A Helical Minibinder Against a Clan AA Aspartic Protease

How does a small protein hold a surface that is greasy in the middle and acidic around it? That is the problem posed by this site on a Clan AA aspartic protease from Methanomicrobia, a member of a family that uses aspartic acid to cut proteins. A binder here needs oily side chains for the centre and suitable partners for the acids. The binder is a 64-residue minibinder. All structures and rankings below are computed, not measured, and whether any design really binds is unknown.

Target sequence: MIEGFVNDGLEPMVELELITEGETEKIFAVVDTGFNGHLCLAENQIDKMDLTYVGTDLFELGNGEVVENDVFSGRIIFDERECDVLTIISTSPDVLIGTSLLKTKTFLVDFVDRKVRIKDKEARQ
Starting binder sequence: MRKELEERLERQLNYLNILINFFVYGKDPLGEEIEPGKMTKIAAKVMISIIRKIIKLIEELEKL

Backbone model:
């Protein structure tokens, strides 16, 4: 289970870890249900992750602009599990998590208490 | 440990080689022909990041 918070801009924030050279670094990311990929990094996060080039694709950015972006693969720790992800890198300072990381999870945002929770959907016993 | 550092260095060199193959030779990581992309500022920054990691790994190997 991930516990996060709602920031002053009313954005749901969670922590994840980027993996490079056998080391990890914790960062905060905005959970963006309008983004259907895994991850969008800011430029200042490039050094924190081992990135393998995959190719290009078309993406819609948070501001509605559609751009062709380089796509990379890398590894993160998300919800205490190491996983392979695809990421783009944008000039925006925000790091985004998309719905591809949430496929098997419930995502709850409490705007009153400013709490975020992401957890696995468990099978009935 | 020397072996572990050498394996890391090999991986960083491979990440760099993948970028070069795509942008210079029009080849994907499996060696298949693709339309080469135009070099971008972002891709160049990733190359710089890889080279910095390569330098650090060589420095660590030199301490052994």
């Amino acid at each position: 289970m991930i516990e996060g918070f709602v920031n002053d801009g009313l954005e749901p924030m969670v922590e994840l870890e980027l993996i490079t050279e056998g080391e990890t670094e914790k960062i905060f990311a905005v959970v963006d249900t309008g983004f259907n990929g895994h991850l969008c990094l800011a430029e200042n996060q490039i050094d924190k992750m081992d990135l393998t080039y995959v190719g290009t694709d078309l993406f819609e950015l948070g501001n509605g602009e559609v751009v062709e972006n380089d796509v990379f693969s890398g590894r993160i720790i998300f919800d205490e599990r190491e996983c392979d992800v695809l990421t783009i890198i944008s000039t925006s300072p925000d790091v985004l998590i998309g719905t591809s990381l949430l496929k098997t999870k419930t995502f709850l945002v409490d705007f009153v208490d400013r709490k975020v929770r992401i957890k696995d959907k468990e099978a009935r016993q | 440990m020397r072996k572990e550092l050498e394996e890391r260095l090999e991986r960083q060199l491979n990440y760099l080689n993948i970028l070069i193959n795509f942008f210079v030779y029009g080849k994907d990581p499996l060696g298949e022909e693709i339309e080469p992309g135009k070099m971008t500022k972002i891709a160049a920054k990733v190359m710089i990041s890889i080279i910095r990691k390569i330098i650090k790994l060589i420095e660590e190997l030199e301490k052994l």

The target's greasy patch includes I46, L51, Y53, F72 and I89; its nearby acids are E21, E43, D47, D50 and D70. The binder lays two helices across them. In helix 1, R8 and Q12 meet E21, while L19, F22 and F23 lie against Y53. In helix 2, I42 and V46 cover greasy residues, K45 pairs with E43, R52 with D47, and K53 with D50. Each design below changes the current lead, which is replaced only when a design ranks better.

1. Problem: In helix 1 of the binder, Y15 rests against the target's D50. What happens with Y15R, which trades an aromatic ring for a long, positively charged side chain?
Solution: The design ranks better and becomes the current lead. R15 still lies against D50 and adds a hydrogen bond to T52. As this is the only change, the gain belongs to it; a positive charge probably suits a spot beside an acid better than a neutral ring does.

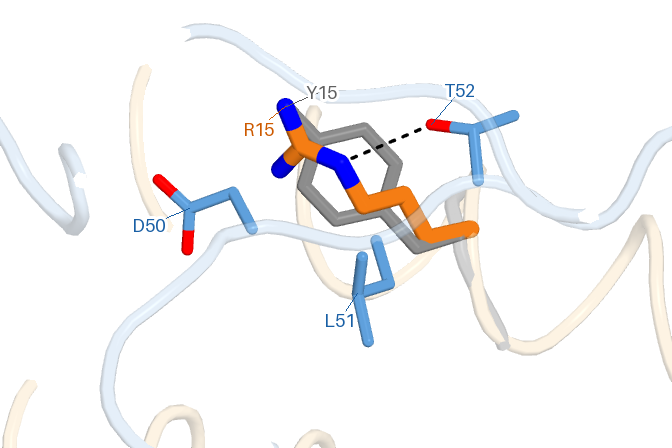
Y15R in close-up, with the old side chain in gray, the new one in orange and the target's D50, L51 and T52 in blue. Each close-up shows one of several predicted models, with close polar atoms joined by dashes; only those that persist from model to model count as bonds in the text.

2. Problem: Four changes arrive together: Q12R, R15K, F23Q and K53D. In the current lead, Q12 hydrogen-bonds to E21 and D50, R15 touches D50 and T52, F23 covers Y53, and K53 reaches T20, D50 and the backbone of M49. Can the site take all four?
Solution: This one is far inferior by the score, and the current lead stays. The model settles on no reliable placement for the binder, so there are no new contacts to read. K53D would bring an acid towards the target's D50, which may contribute, but the four effects cannot be separated.

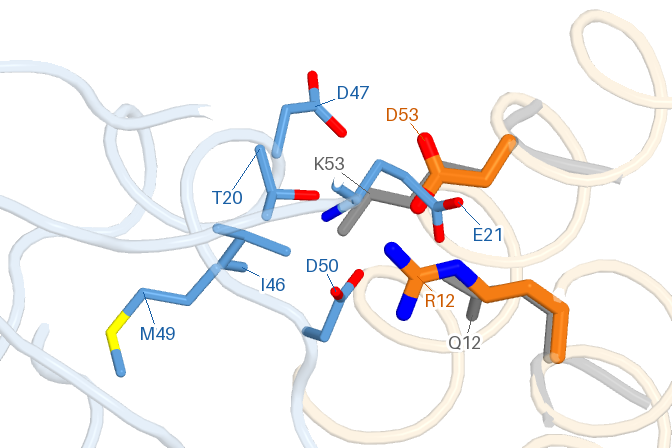
Q12R and K53D, laid onto the earlier design's pose, near the target's T20, E21, I46, D47, M49 and D50.

3. Problem: K53, in helix 2, makes a salt bridge with D50 and hydrogen bonds to T20 and the backbone of M49. Could a greasy side chain serve there instead, through K53I alone?
Solution: Predicted affinity decreases, and the change is dropped. I53 lies against E21 and keeps none of the lysine's polar contacts. R15 shifts to form a salt bridge with D50, but that does not rescue the ranking. The likely reason is that isoleucine has no charge to offer an acidic neighbourhood.

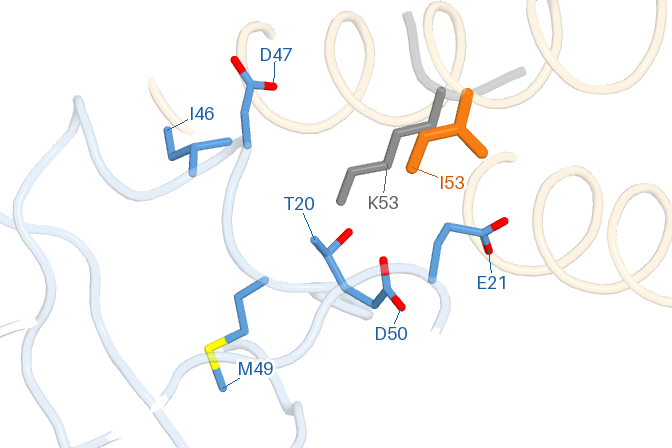
K53I in close-up, with the target's T20, E21, I46, D47, M49 and D50.

4. Problem: K45, also in helix 2, forms a salt bridge with the target's E43. What does K45E, a lone reversal of charge, do to that pairing?
Solution: The design ranks worse, so K45 remains. E45 now sits near E43 with the same negative charge, though it also touches I46. Elsewhere R15 gains a salt bridge with D50, while R52 loses its own with D47. Repulsion between the two glutamates is the probable cause.

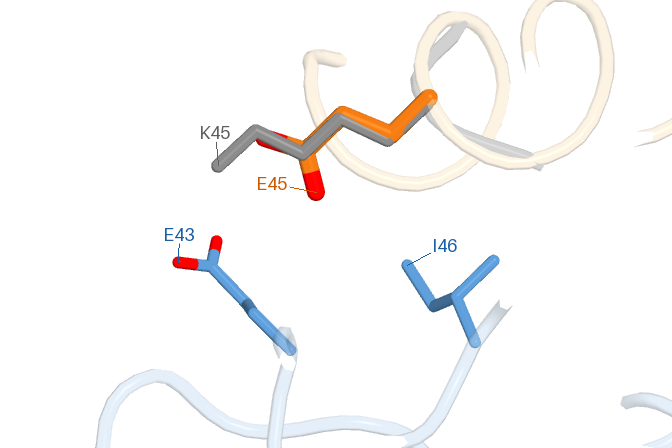
K45E in close-up, with the target's E43 and I46.

5. Problem: E10K and N14D alter helix 1 at positions with no steady target contact, and A43M enlarges a small helix 2 residue that only grazes D70 and F72. Does the trio shift the balance?
Solution: Hardly at all: it ranks level with the current lead, which is kept. M43 reaches Y53, D70 and F72, and P29 meets V54, but F23 lets go of Y53 and T40 loses its hydrogen bond to D70. Gains and losses may simply offset each other.

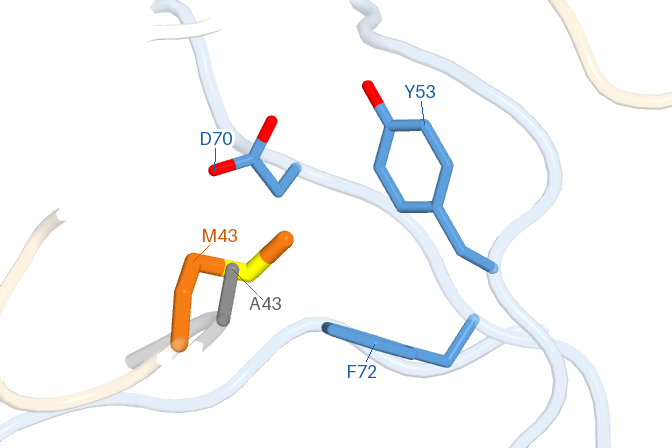
A43M in close-up, with the target's Y53, D70 and F72.

6. Problem: R15E reverses the charge at the residue touching D50 and T52. With it come F22L, at a phenylalanine covering Y53, and L57A, at a leucine that just reaches E21. How does the site respond?
Solution: The design is predicted to diminish binding greatly, and the current lead stands. E15 keeps T52 but no longer touches D50, L22 still covers Y53, and A57 touches nothing steadily. Q12 also loses its hydrogen bonds to E21 and D50. An acid at position 15 probably fits poorly near the target's acids, though the other two changes may share the blame.

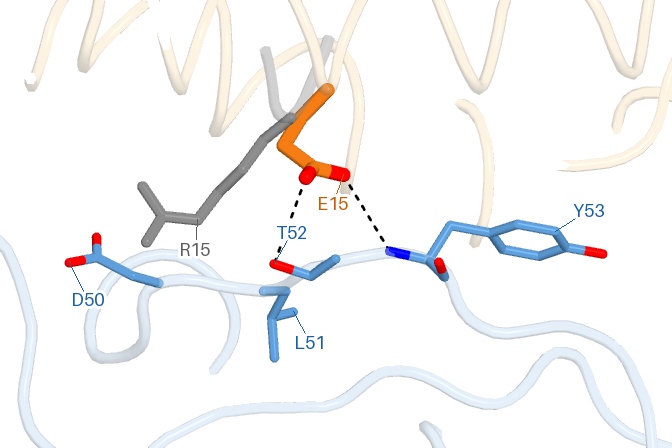
R15E in close-up, with the target's D50, L51, T52 and Y53.

7. Problem: Q12R offers charge where a glutamine hydrogen-bonds to E21 and D50. L19F and F23I reshape two greasy contacts with Y53, and K45H replaces the lysine paired with E43. Do these four work as a set?
Solution: No; the set ranks far worse and none of it is carried forward. Yet R12 forms salt bridges with E21 and D50, F19 covers both Y53 and F72, and H45 holds E43 by a hydrogen bond. I23 only skims Y53, and I18 loses its contact there. On balance the contacts do not explain so large a drop.

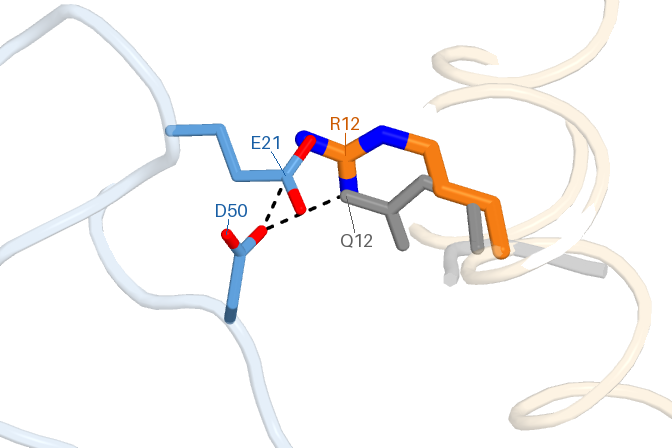
Q12R in close-up, with the target's E21 and D50.

8. Problem: R8 makes a salt bridge with E21, F22 covers Y53, and S49 hydrogen-bonds to D47. What follows from R8I, F22H and S49P together?
Solution: Predicted affinity decreases sharply, leaving the current lead in place. I8 touches E21 without a salt bridge, H22 stays on Y53 and adds a hydrogen bond, and P49 touches D47 but loses the hydrogen bond. Proline tends to disrupt a helix, which may be one cause, but three changes arrive at once.

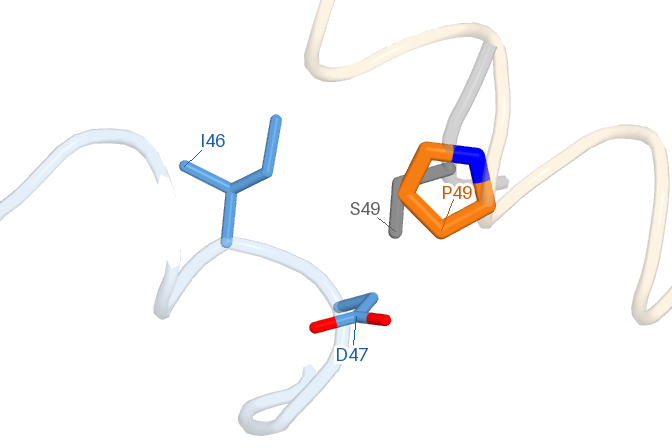
S49P in close-up, with the target's I46 and D47.

9. Problem: Q12A, I18V, V46T and R52H all trim or swap side chains in contact with the target. Q12 bonds with E21 and D50, I18 covers Y53, V46 nestles among I46, L51 and F72, and R52 pairs with D47. Is the smaller set enough?
Solution: It is inferior by the score, and the changes are set aside. A12 and H52 have no steady contact, T46 keeps only F72, and V18 touches T52 and Y53. R15 gains salt bridges with E21 and D50, evidently without making up the difference. Lost contact is the likely theme, though no single change can be blamed.

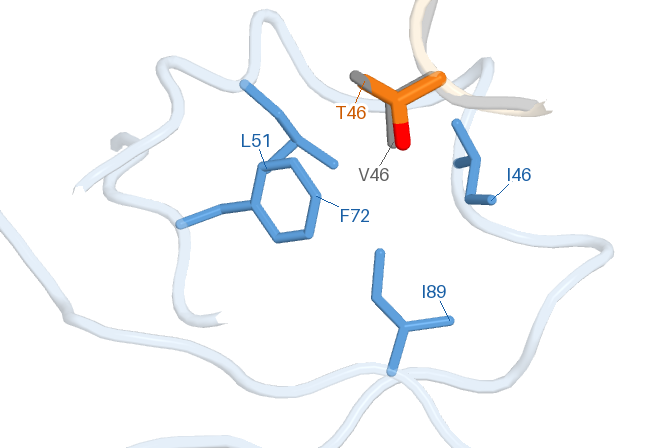
V46T in close-up, with the target's I46, L51, F72 and I89.

10. Problem: L30 lies in the loop between the helices and has no steady target contact. Does L30Q, a greasy residue made polar, matter on its own?
Solution: The ranking is essentially unchanged, so the current lead is retained. Q30 touches nothing on the target either, and the one new contact is F22 against V54. A position away from the target can plausibly accept either residue.

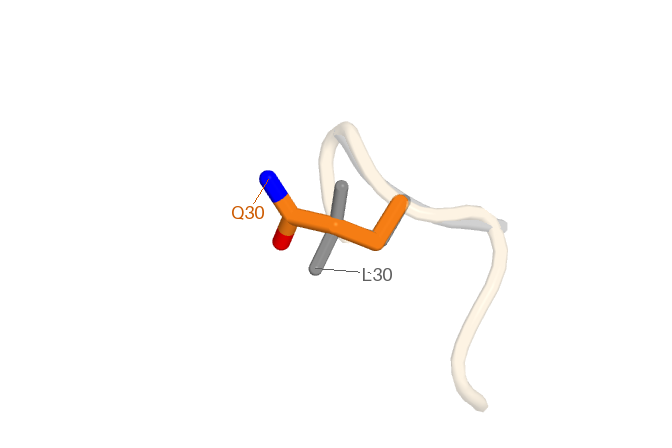
L30Q in close-up, where no target residue is near enough to be drawn.

11. Problem: R8E reverses the charge facing E21, F23H puts a more polar ring by Y53, and K53S shortens the lysine that reaches T20, M49 and D50. Can the binder keep its grip?
Solution: The trio is predicted to diminish binding by a wide margin and is not adopted. The model gives no dependable pose, so the new contacts are unknown. Two positive charges facing an acidic surface disappear, which may well matter, but the three changes are not separated here.

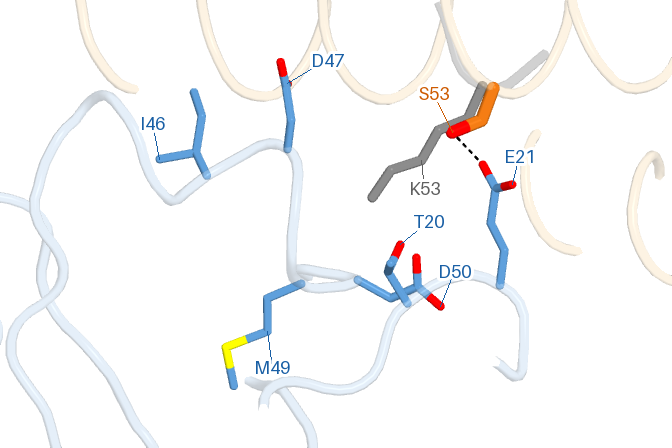
K53S in close-up, with the target's T20, E21, I46, D47, M49 and D50.

12. Problem: E10K, L30Q and E62K sit at positions with no steady target contact, while A43M enlarges the residue grazing D70 and F72. What does this group of four do?
Solution: It is predicted to boost binding and becomes the current lead. M43 now covers Y53, D70 and F72, while the other three new residues still touch nothing steadily. F23 loses Y53 and T40 loses D70. The added greasy contact from M43 may help, but E10K and A43M are also in the fifth design, which ranks level, so the credit stays with the group.

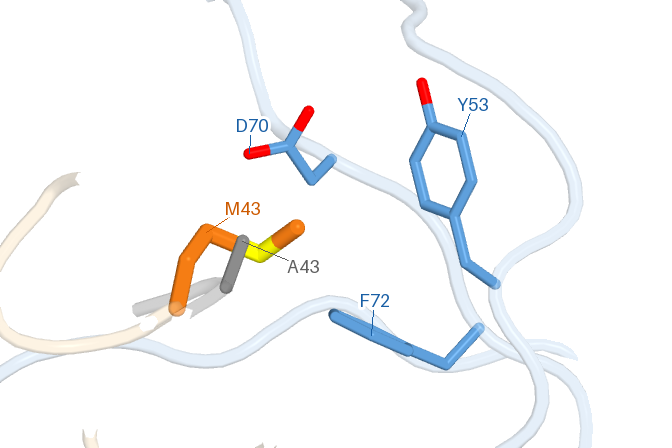
A43M in close-up, with the target's Y53, D70 and F72.

13. Problem: In the current lead, R8 lies against E21 and forms a salt bridge with it. What does R8E do when nothing else changes?
Solution: The design ranks far worse, and R8 stays. E8 sits close to E21 and D50, all three negative, and Q12 loses its contacts with both acids. Like charges repelling is the natural inference, and here one change carries the whole effect.

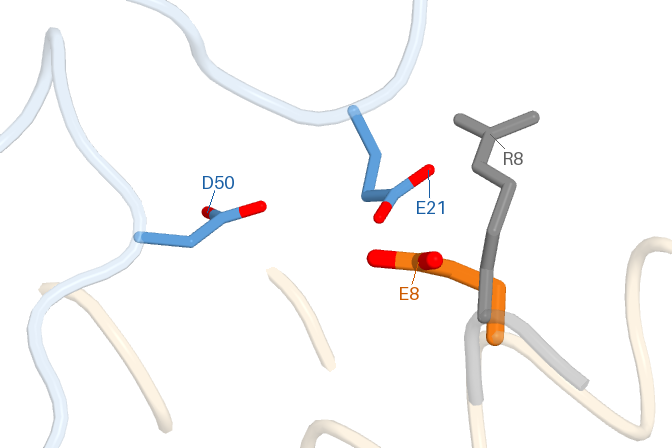
R8E in close-up, with the target's E21 and D50.

14. Problem: R8K keeps the positive charge at E21, I18L makes a subtle greasy swap at Y53, M43Q turns the residue covering Y53, D70 and F72 polar, and L57I alters a leucine at the edge of E21. Are such mild changes tolerated?
Solution: Together they are far inferior by the score, and the current lead holds. K8 touches E21 but shows no salt bridge, L18 only grazes T52 and Y53, Q43 hydrogen-bonds to D70 but leaves Y53 and F72, and I57 has no steady contact. Weaker greasy cover is a reasonable guess, with the shares unknown.

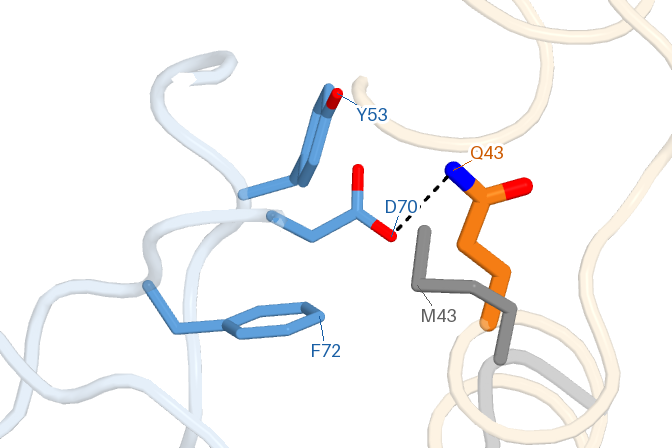
M43Q in close-up, with the target's Y53, D70 and F72.

15. Problem: R8H and Q12R rework the residues facing E21 and D50, while I18P and F22Y alter two that cover Y53. Does this new mixture hold?
Solution: It ranks worse, and nothing is carried forward. H8 touches E21 without a salt bridge; R12 pairs with D50 and hydrogen-bonds to T20. P18 and Y22 both stay on Y53, while R15 gives up T52 for a salt bridge with E21. Proline within helix 1 may be a strain, but the contacts alone do not settle the matter.

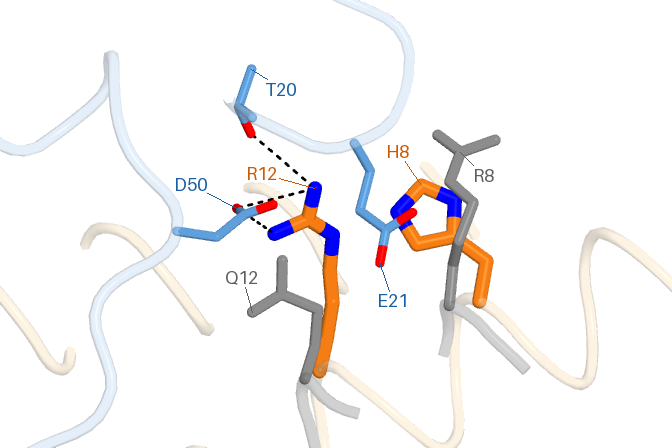
R8H and Q12R in close-up, with the target's T20, E21 and D50.

16. Problem: N14E, F23L and K27I fall at three positions that have no steady target contact in the current lead. Can changes away from the interface alter the ranking?
Solution: They can: the design ranks better and becomes the current lead. None of the new residues gains a steady contact, and the model even loses two, Q12 against E21 and M43 against Y53. The contacts therefore do not explain the gain, which belongs to the three changes jointly.

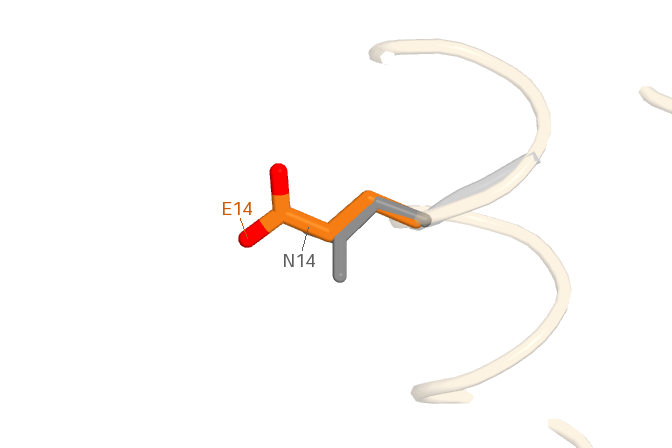
N14E in close-up, where no target residue is near enough to be drawn.

This last design is the overall best and ranks far better than the start. It carries Y15R, then E10K, L30Q, A43M and E62K, then N14E, F23L and K27I.

Final binder sequence: MRKELEERLKRQLERLNILINFLVYGIDPQGEEIEPGKMTKIMAKVMISIIRKIIKLIEELKKL

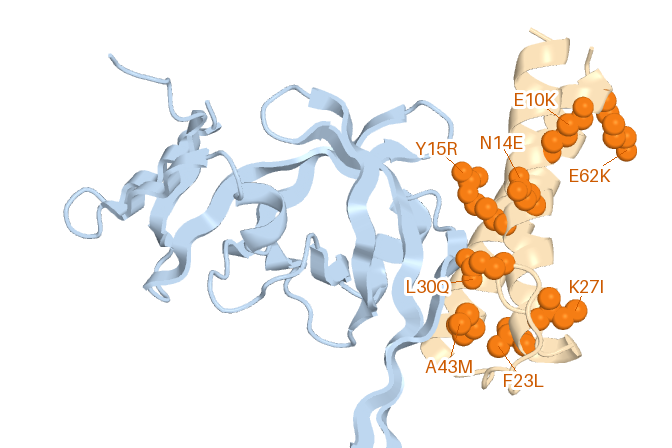
The whole final complex, with the target in pale blue, the binder in pale orange and the side chains that differ from the start as orange spheres.

What does this target want from a binder? The predictions favor positive charge facing its acids. R8 at E21, R15 beside D50 and T52, K45 at E43 and K53 at D50 carry this role. The evidence is firmest where one change stands alone: Y15R helps, while R8E, K45E and K53I hurt. Charge may not be the whole story, since R8K also sits in a losing group. Q12 bonds to E21 and D50, and every group replacing it, with arginine or alanine, ranks lower, though never in isolation.

The greasy centre calls for oily side chains: I18, L19 and F22 on Y53, I42 on I89, V46 on I46, L51 and F72, and M43 on F72. Support for M43 is suggestive only, as A43M appears in one level group and one winning group. At S49, which bonds to D47, proline appears only in a losing group.

What should be avoided? Above all, acids placed against the target's own acids, and probably polar or smaller substitutes in the greasy centre. Positions away from the target deserve attention too: L30Q alone is neutral, yet N14E, F23L and K27I together improve the ranking for reasons the contacts do not show.